Mutational analysis of a minibinder against a bacterial FHA domain-containing protein

The target was a bacterial FHA domain-containing protein.

Target sequence: MGMDTVQTMPMVMETPNITKKEDNSMLNDEKKELLRSVIPKAVLKAVTSEAKHSILKRFFGQDIIPIYSYPFKIGREARIEHFDDKIIIQERHGLSGYEPNNNVYLLDNGNFLQISREHCTILNNDDNEYMLQDRRSSCGTLINQIKVGDPDKDSTSILKDGDIITLGSENSKYEFKFILLDTTEL

Starting binder sequence: RIYIIVAVYDPESGKYTIFIYDLETGELKSFTVDNLEDLTLEKLEKILEENFDGAADSEIILFLVN

Modelled complex:
């Protein structure tokens, strides 16, 4: 699915007239199936300024990370070089060698790094129960300011619609809201 | 309140169909535009306010299919 390819739309335009519209009963099954395939079951929405700036690939300027597959691995971007006041991200090596295996790579440019190269994973089991698993991150992972896996030892906690995920310690500003996108009525 | 917007290119017409899905009610509406350059998030917010009840303070999540 090519949904990670985005055209920027920074234009000033006249508002289209929406009076020519189709209701759900007029759409064929093919169009509805396309919509279901395009819309991910969940997204992460950056809540804080630091979280917004951590997203390297913005879709329409949005502070959204779509989750199209599970397990969904989150980690720090490590291919960063600093030249004067610019940040350069180098190409990933595609043929060999070990790299952190993340679905999304976030920028952590703070003096004290909060995001680990292999930070956490979002899981979706067969019952559509979502879980967040900490990948032995240096600073930890929080859900609603409660450490993932606390008080038990398995490093995994239940993740619910609307929960705030913090990547790092209680002082971390990398906060994301987990949002379920329920399209069952399409 | 969340509205999911999907822009889909139709090669037969050469236009984009913009689907607007109200996540709370399940209501789906659509319209066409000649090109995506005509469409901004600010314009989409205005379209929502004019055509959907309770669209004030809503959030938009946009996806593009080429």
């Amino acid at each position: 699915m090519g949904m990670d390819t985005v055209q920027t739309m920074p234009m000033v335009m006249e508002t289209p007239n929406i009076t020519k519209k189709e209701d759900n009963s007029m759409l064929n099954d093919e169009k509805k199936e396309l919509l279901r395939s395009v819309i991910p079951k969940a997204v992460l929405k950056a809540v804080t300024s630091e979280a917004k700036h951590s997203i390297l690939k913005r879709f329409f300027g949005q502070d959204i990370i779509p989750i199209y597959s599970y397990p969904f691995k989150i980690g720090r971007e490590a291919r960063i070089e600093h030249f004067d006041d610019k940040i350069i991200i180098q190409e990933r090596h595609g043929l060999s060698g070990y790299e952190p295996n993340n679905n999304v790579y976030l920028l952590d440019n703070g003096n004290f790094l909060q995001i680990s190269r292999e930070h956490c994973t979002i899981l979706n089991n067969d019952d559509n129960e979502y879980m967040l698993q900490d990948r032995r991150s240096s600073c930890g992972t929080l859900i609603n300011q409660i450490k993932v896996g606390d008080p038990d030892k398995d490093s995994t906690s239940i993740l619910k619609d609307g929960d705030i995920i913090t990547l790092g310690s209680e002082n971390s500003k990398y906060e994301f809201k987990f949002i379920l996108l329920d399209t069952t009525e399409l | 309140r969340i509205y999911i917007i999907v822009a889909v290119y139709d090669p037969e017409s050469g236009k984009y169909t913009i689907f607007i899905y109200d996540l709370e009610t399940g209501e789906l509406k659509s319209f066409t535009v000649d090109n995506l350059e005509d469409l901004t998030l600010e314009k989409l917010e205005k379209i929502l306010e004019e055509n959907f009840d309770g669209a004030a303070d809503s959030e938009i999540i946009l996806f593009l299919v080429n």

All structures and outcomes were computed by prediction, and none was confirmed by experiment.

In round 1, the binder mutations Val6Leu and Phe31Ile were predicted to be harmful relative to the starting design, which remained the reference. In the first strand, Leu6 kept target Leu35 but exchanged target Ile39 for Val38, while Ile31 in the third strand still met target Ile18. The longer leucine may have fitted this hydrophobic patch less well, although neither mutation was tested alone.

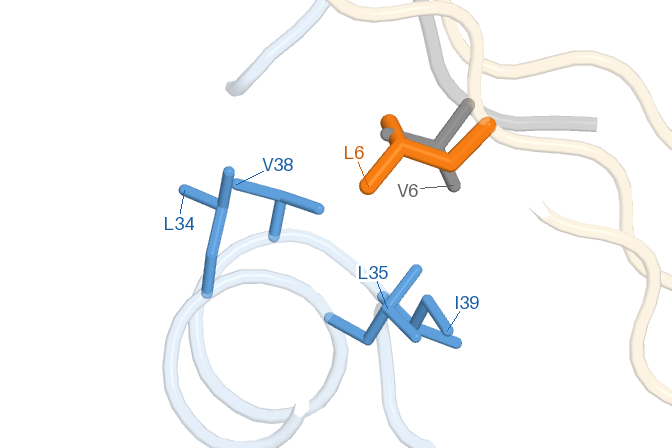
Val6Leu near target Leu35, Val38 and Ile39, with the old side chain in gray, the new one in orange and target residues in blue. Only one of the repeated predictions is pictured each time, with dashes for its possible hydrogen bonds; a bond that most other predictions lack is treated as absent in the text.

Round 2 combined Leu28Tyr with Asp38Tyr and was inferior by the score. Binder Leu28, in the third strand, had touched target Leu35 and made a backbone hydrogen bond to target Asn24. Tyrosine lost both and bonded to the backbone of target Asp23. That bond and a new contact between binder Tyr38 and target Pro16 apparently did not compensate.

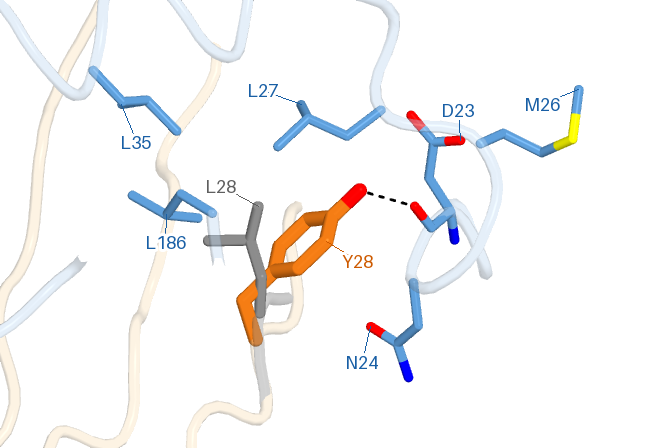
Leu28Tyr among target Asp23, Asn24, Leu27 and Leu35.

Asp38Glu, in round 3, was predicted to be harmless but was not kept. The binder shifted, yet neither acidic side chain held a lasting target contact from this loop, which was consistent with the unchanged outcome.

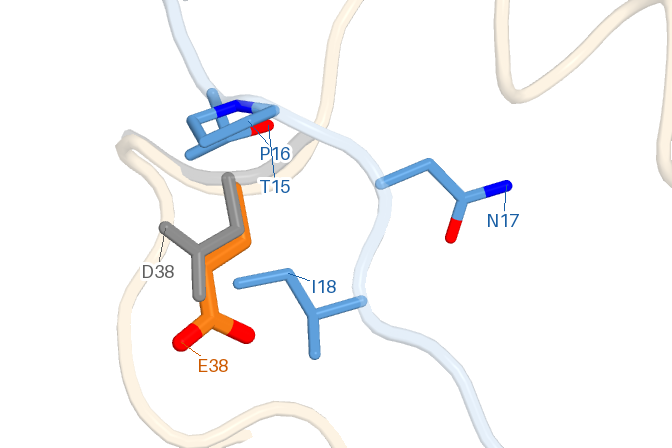
Asp38Glu near target Thr15 to Ile18, with the old binder superimposed on the new pose.

Round 4 introduced Leu23Met and Ile61Ala, which scored about level with the reference and did not replace it. Methionine preserved the loop's contacts with target Leu181 and Asp182, as might be expected of a similarly hydrophobic residue. Position 61, in the binder's fourth strand, only grazed the target before and after.

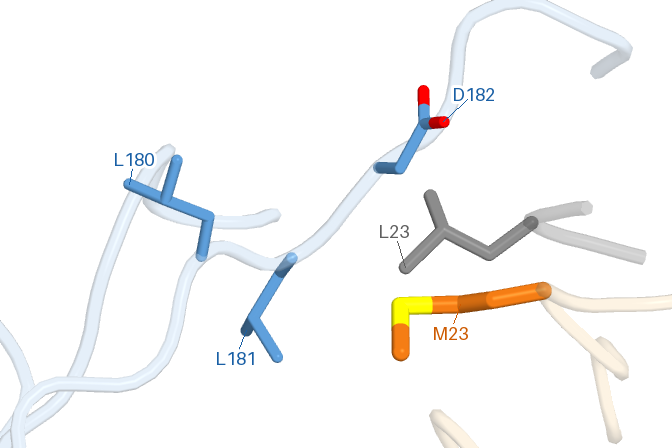
Leu23Met beside target Leu180, Leu181 and Asp182.

With Thr17Glu and Thr32Ile, the design in round 5 was predicted to bind better and became the reference. Binder Thr17, in the second strand, had made no stable contact, whereas glutamate formed salt bridges with target Lys21 and Lys31. Binder Ile32 only brushed target Asn17 and Lys21. Charge pairing was the likelier source of the gain, but the mutations were not separated here.

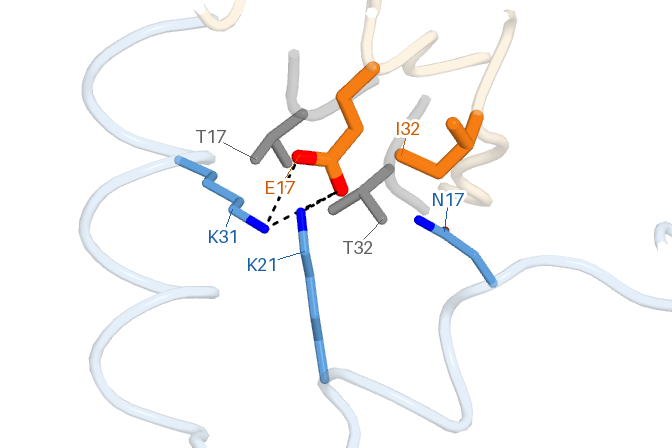
Thr17Glu and Thr32Ile with target Asn17, Lys21 and Lys31.

Round 6 tested Leu62Asp, which was predicted to be harmful. In the fourth strand, leucine had rested against target Phe60 and made a backbone hydrogen bond to target Gln62. Aspartate kept the first contact, but the binder moved and the bond gave way to one with the backbone of target Gly61. The new carboxylate also lay near target Asp63, so repulsion may have added to the cost.

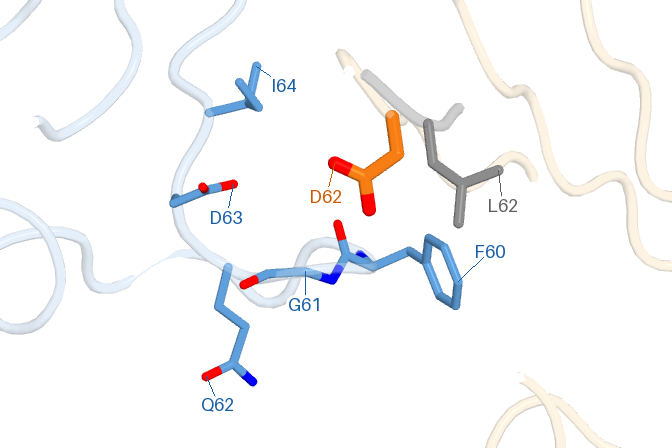
Leu62Asp alongside target Phe60, Gly61, Gln62 and Asp63.

The round 7 pair, Glu17Asn and Leu62Met, was inferior by the score. Methionine retained leucine's interactions with target Phe60 and Gln62, while the shorter, neutral asparagine lost the salt bridges to target Lys21 and Lys31. This supported a role for binder Glu17, without excluding a cost from methionine.

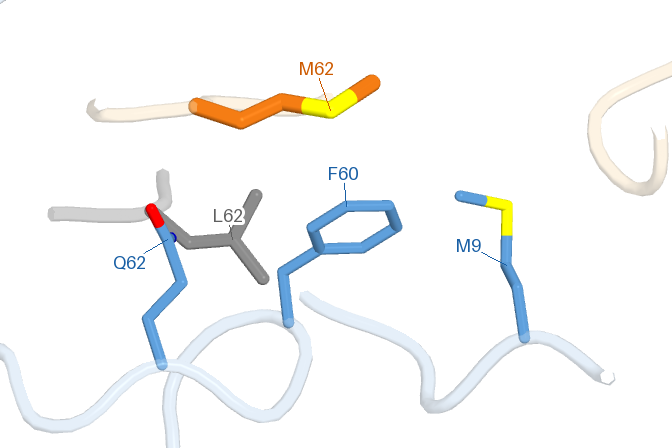
Leu62Met with target Met9, Phe60 and Gln62.

In round 8, Phe31Leu and Ile32Thr were predicted to be harmless, and the reference stood. Binder Phe31 had no persistent contact in this reference, and Ile32 had only marginal ones. That threonine could return without an evident penalty again suggested that Glu17 had supplied the earlier gain.

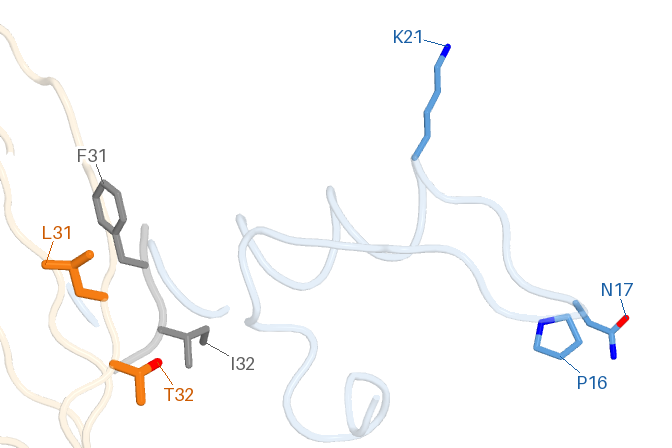
Phe31Leu and Ile32Thr near target Pro16, Asn17 and Lys21.

Glu59Leu, in round 9, gave a design predicted to bind far worse. The glutamate, in the fourth strand, had formed a salt bridge with target Lys45, whereas leucine merely skimmed target Gln62 and Ile64. The binder shifted, separating its Glu17 from target Lys21 and its Leu62 from target Phe60. The link to Lys45 may therefore have helped to position the strand.

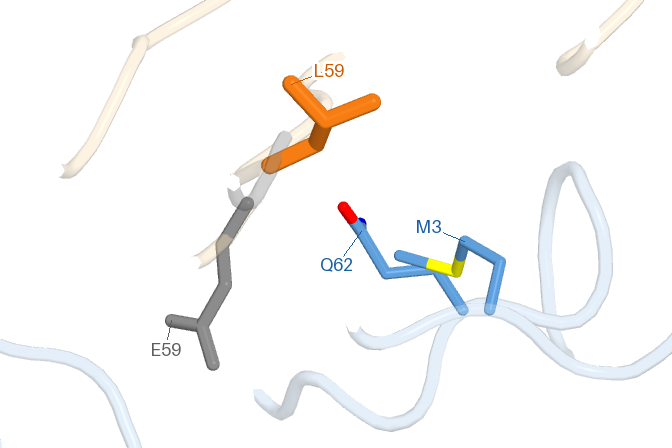
Glu59Leu near target Met3 and Gln62, with the old binder superimposed on the new pose.

Round 10 paired Ile4Val with Leu64Tyr and left the score essentially unchanged, so neither was retained. The smaller Val4 lost target Leu181 but still reached target Ile39, and binder Tyr64 lay against target Phe60 as leucine had. Both positions seemed to allow some variation in size.

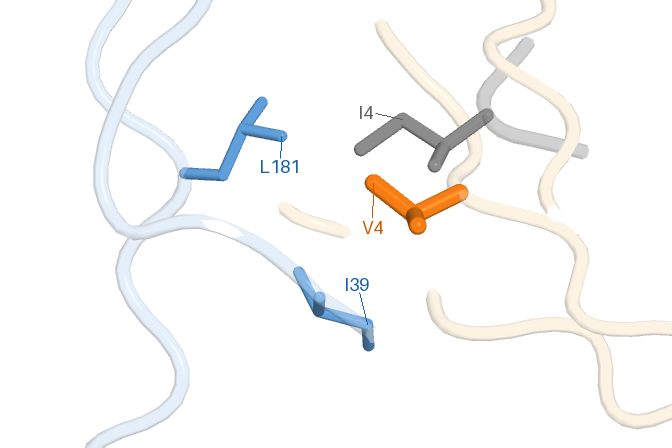
Ile4Val beside target Ile39 and Leu181.

In round 11, Leu48Val was predicted to be helpful and was carried into the reference. Neither side chain at this position in the binder's helix made a sustained contact with the target, so the contacts did not explain the gain.

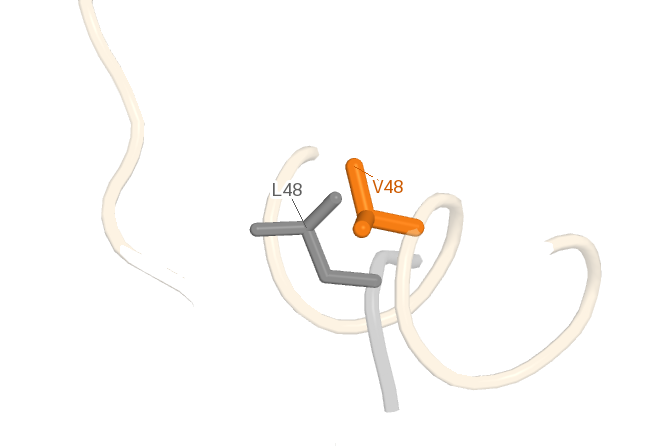
Leu48Val, with no target residue near enough to be shown.

Leu62His, in round 12, was far inferior by the score. Histidine kept the backbone hydrogen bond to target Gln62 and added further contact with that residue, but it left target Phe60. The binder moved, and its Leu39 also parted from Phe60. The extra polar interaction appeared to be a poor substitute for hydrophobic packing against the aromatic ring.

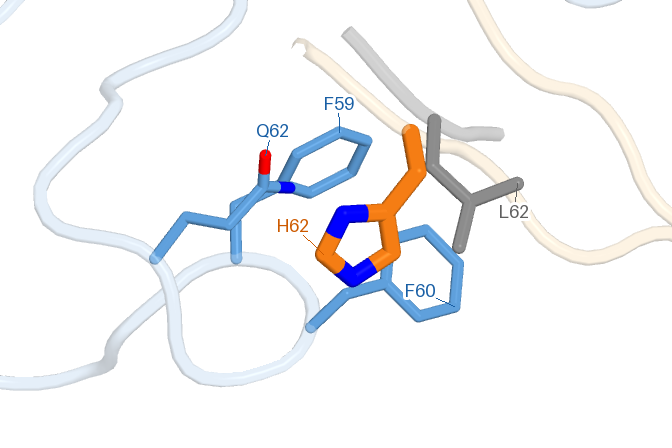
Leu62His with target Phe59, Phe60 and Gln62.

Round 13 brought Val8Lys and Ile18Val, which were predicted to be harmless and were not adopted. In the first strand, lysine maintained valine's contact with target Leu34, plausibly through the hydrocarbon part of its side chain. Binder position 18 had no regular contact in either form.

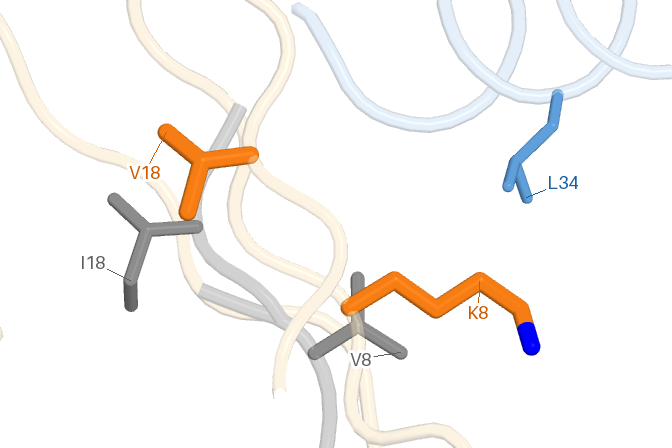
Val8Lys and Ile18Val, shown with target Leu34.

The design in round 14, carrying Glu50Leu and Glu59Ala, was predicted to bind much worse. Position 50 in the binder's helix did not engage the target either way, while Ala59 lost the salt bridge to target Lys45 and the pose changed. That loss was the more plausible cause, although the helix mutation could have contributed.

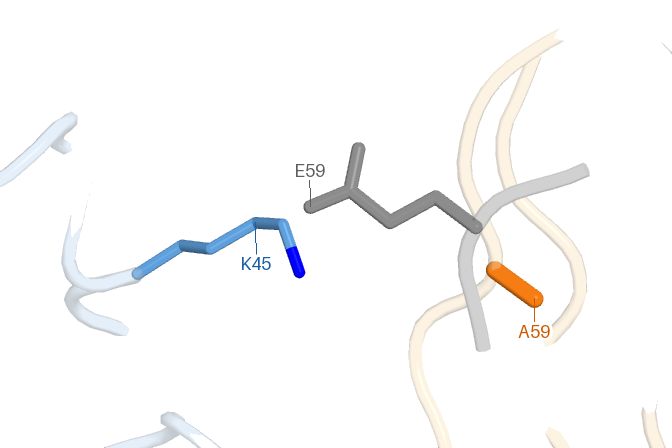
Glu59Ala and target Lys45.

In round 15, Ile47Phe and Glu59Tyr were predicted to be strongly harmful. Binder Phe47 gained a contact with target Lys21, but Tyr59 no longer engaged target Lys45. In the shifted complex, binder Leu62 lost both target Phe60 and its hydrogen bond to target Gln62. The resemblance to round 9 pointed to position 59, without isolating it.

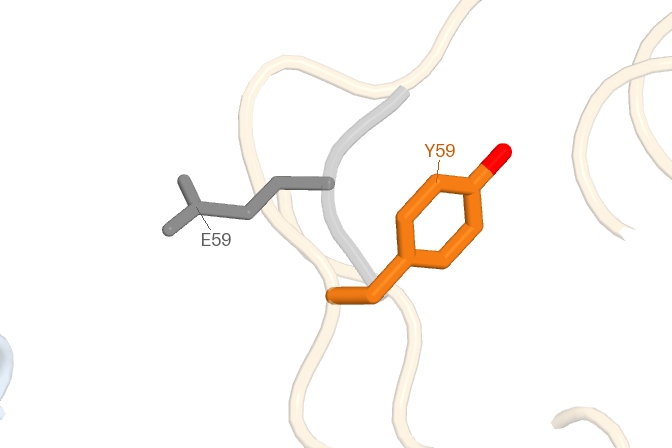
Glu59Tyr with the old binder superimposed on the new pose and no target residue near enough to be shown.

Glu59Thr, in round 16, scored on a par with the reference and was not kept. The small, polar threonine could not form a salt bridge, but it stayed against target Lys45 and the pose held. Remaining in contact with this lysine thus seemed to matter more than the negative charge itself.

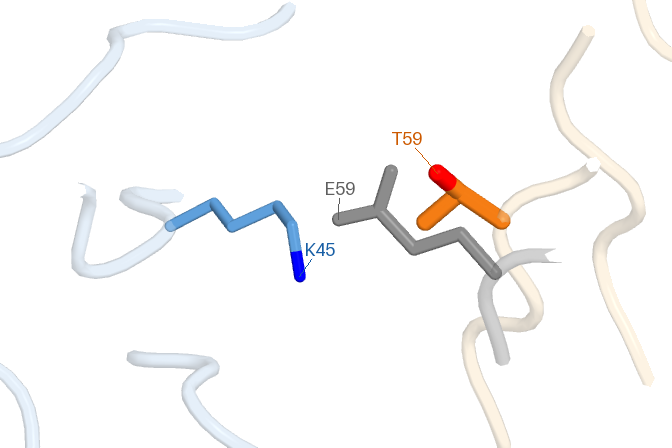
Glu59Thr and target Lys45.

Round 17 tested Leu62Tyr, which was predicted to be harmless and left the reference in place. Tyrosine preserved both the packing against target Phe60 and the backbone hydrogen bond to target Gln62. Aspartate and histidine had each given up one of these, suggesting that the position needed both.

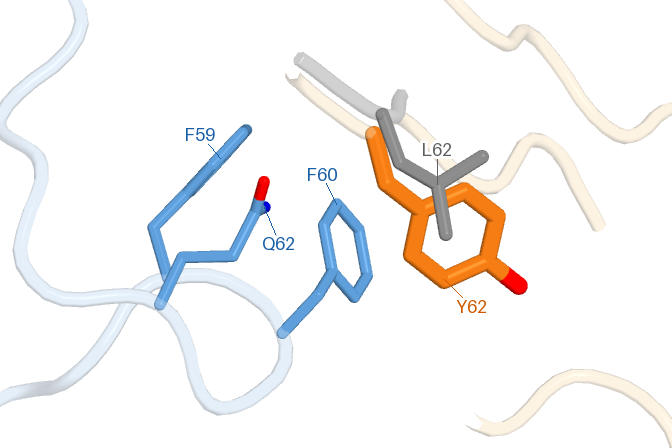
Leu62Tyr with target Phe59, Phe60 and Gln62.

The best design overall came from round 11 and carried Thr17Glu, Thr32Ile and Leu48Val. It was predicted to bind far better than the starting design, and its interface was modelled with confidence.

Final binder sequence: RIYIIVAVYDPESGKYEIFIYDLETGELKSFIVDNLEDLTLEKLEKIVEENFDGAADSEIILFLVN

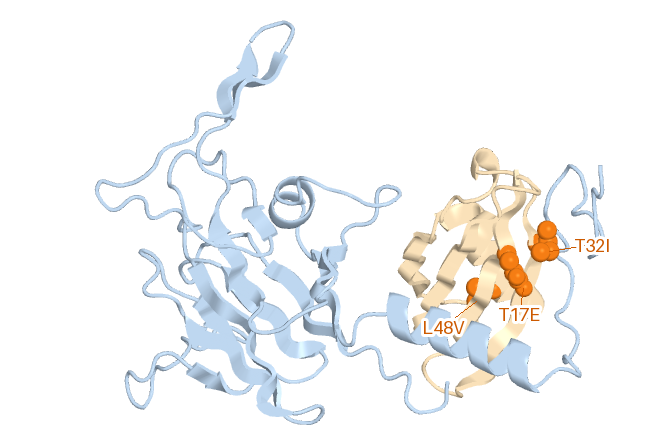
The final complex, with the target in pale blue, the binder in pale orange and the side chains of Thr17Glu, Thr32Ile and Leu48Val as orange spheres.

Overall, the predictions favored a hydrophobic sheet face supported by polar contacts to target lysines. Binder Ile4, Val6, Val8, Phe19, Leu28, Phe63 and Val65 covered the target patch formed by Leu34, Leu35, Val38, Ile39 and Leu181, while binder Tyr21 and Leu23 met the target's C-terminal segment. Binder Leu36, Leu39, Leu62 and Leu64 gathered around target Phe60.

The favored binder residues were glutamate at 17, facing target Lys31; glutamate or threonine at 59, against target Lys45; and leucine or tyrosine at 62, touching target Phe60 while keeping the backbone bond to target Gln62. Valine was preferred to leucine at 48 for no evident reason. The predictions argued against aspartate or histidine at 62 and against side chains at 59 that let go of target Lys45. Less certainly, since they appeared only in paired mutations, larger residues at 6 and 28 and a neutral residue at 17 were also disfavored.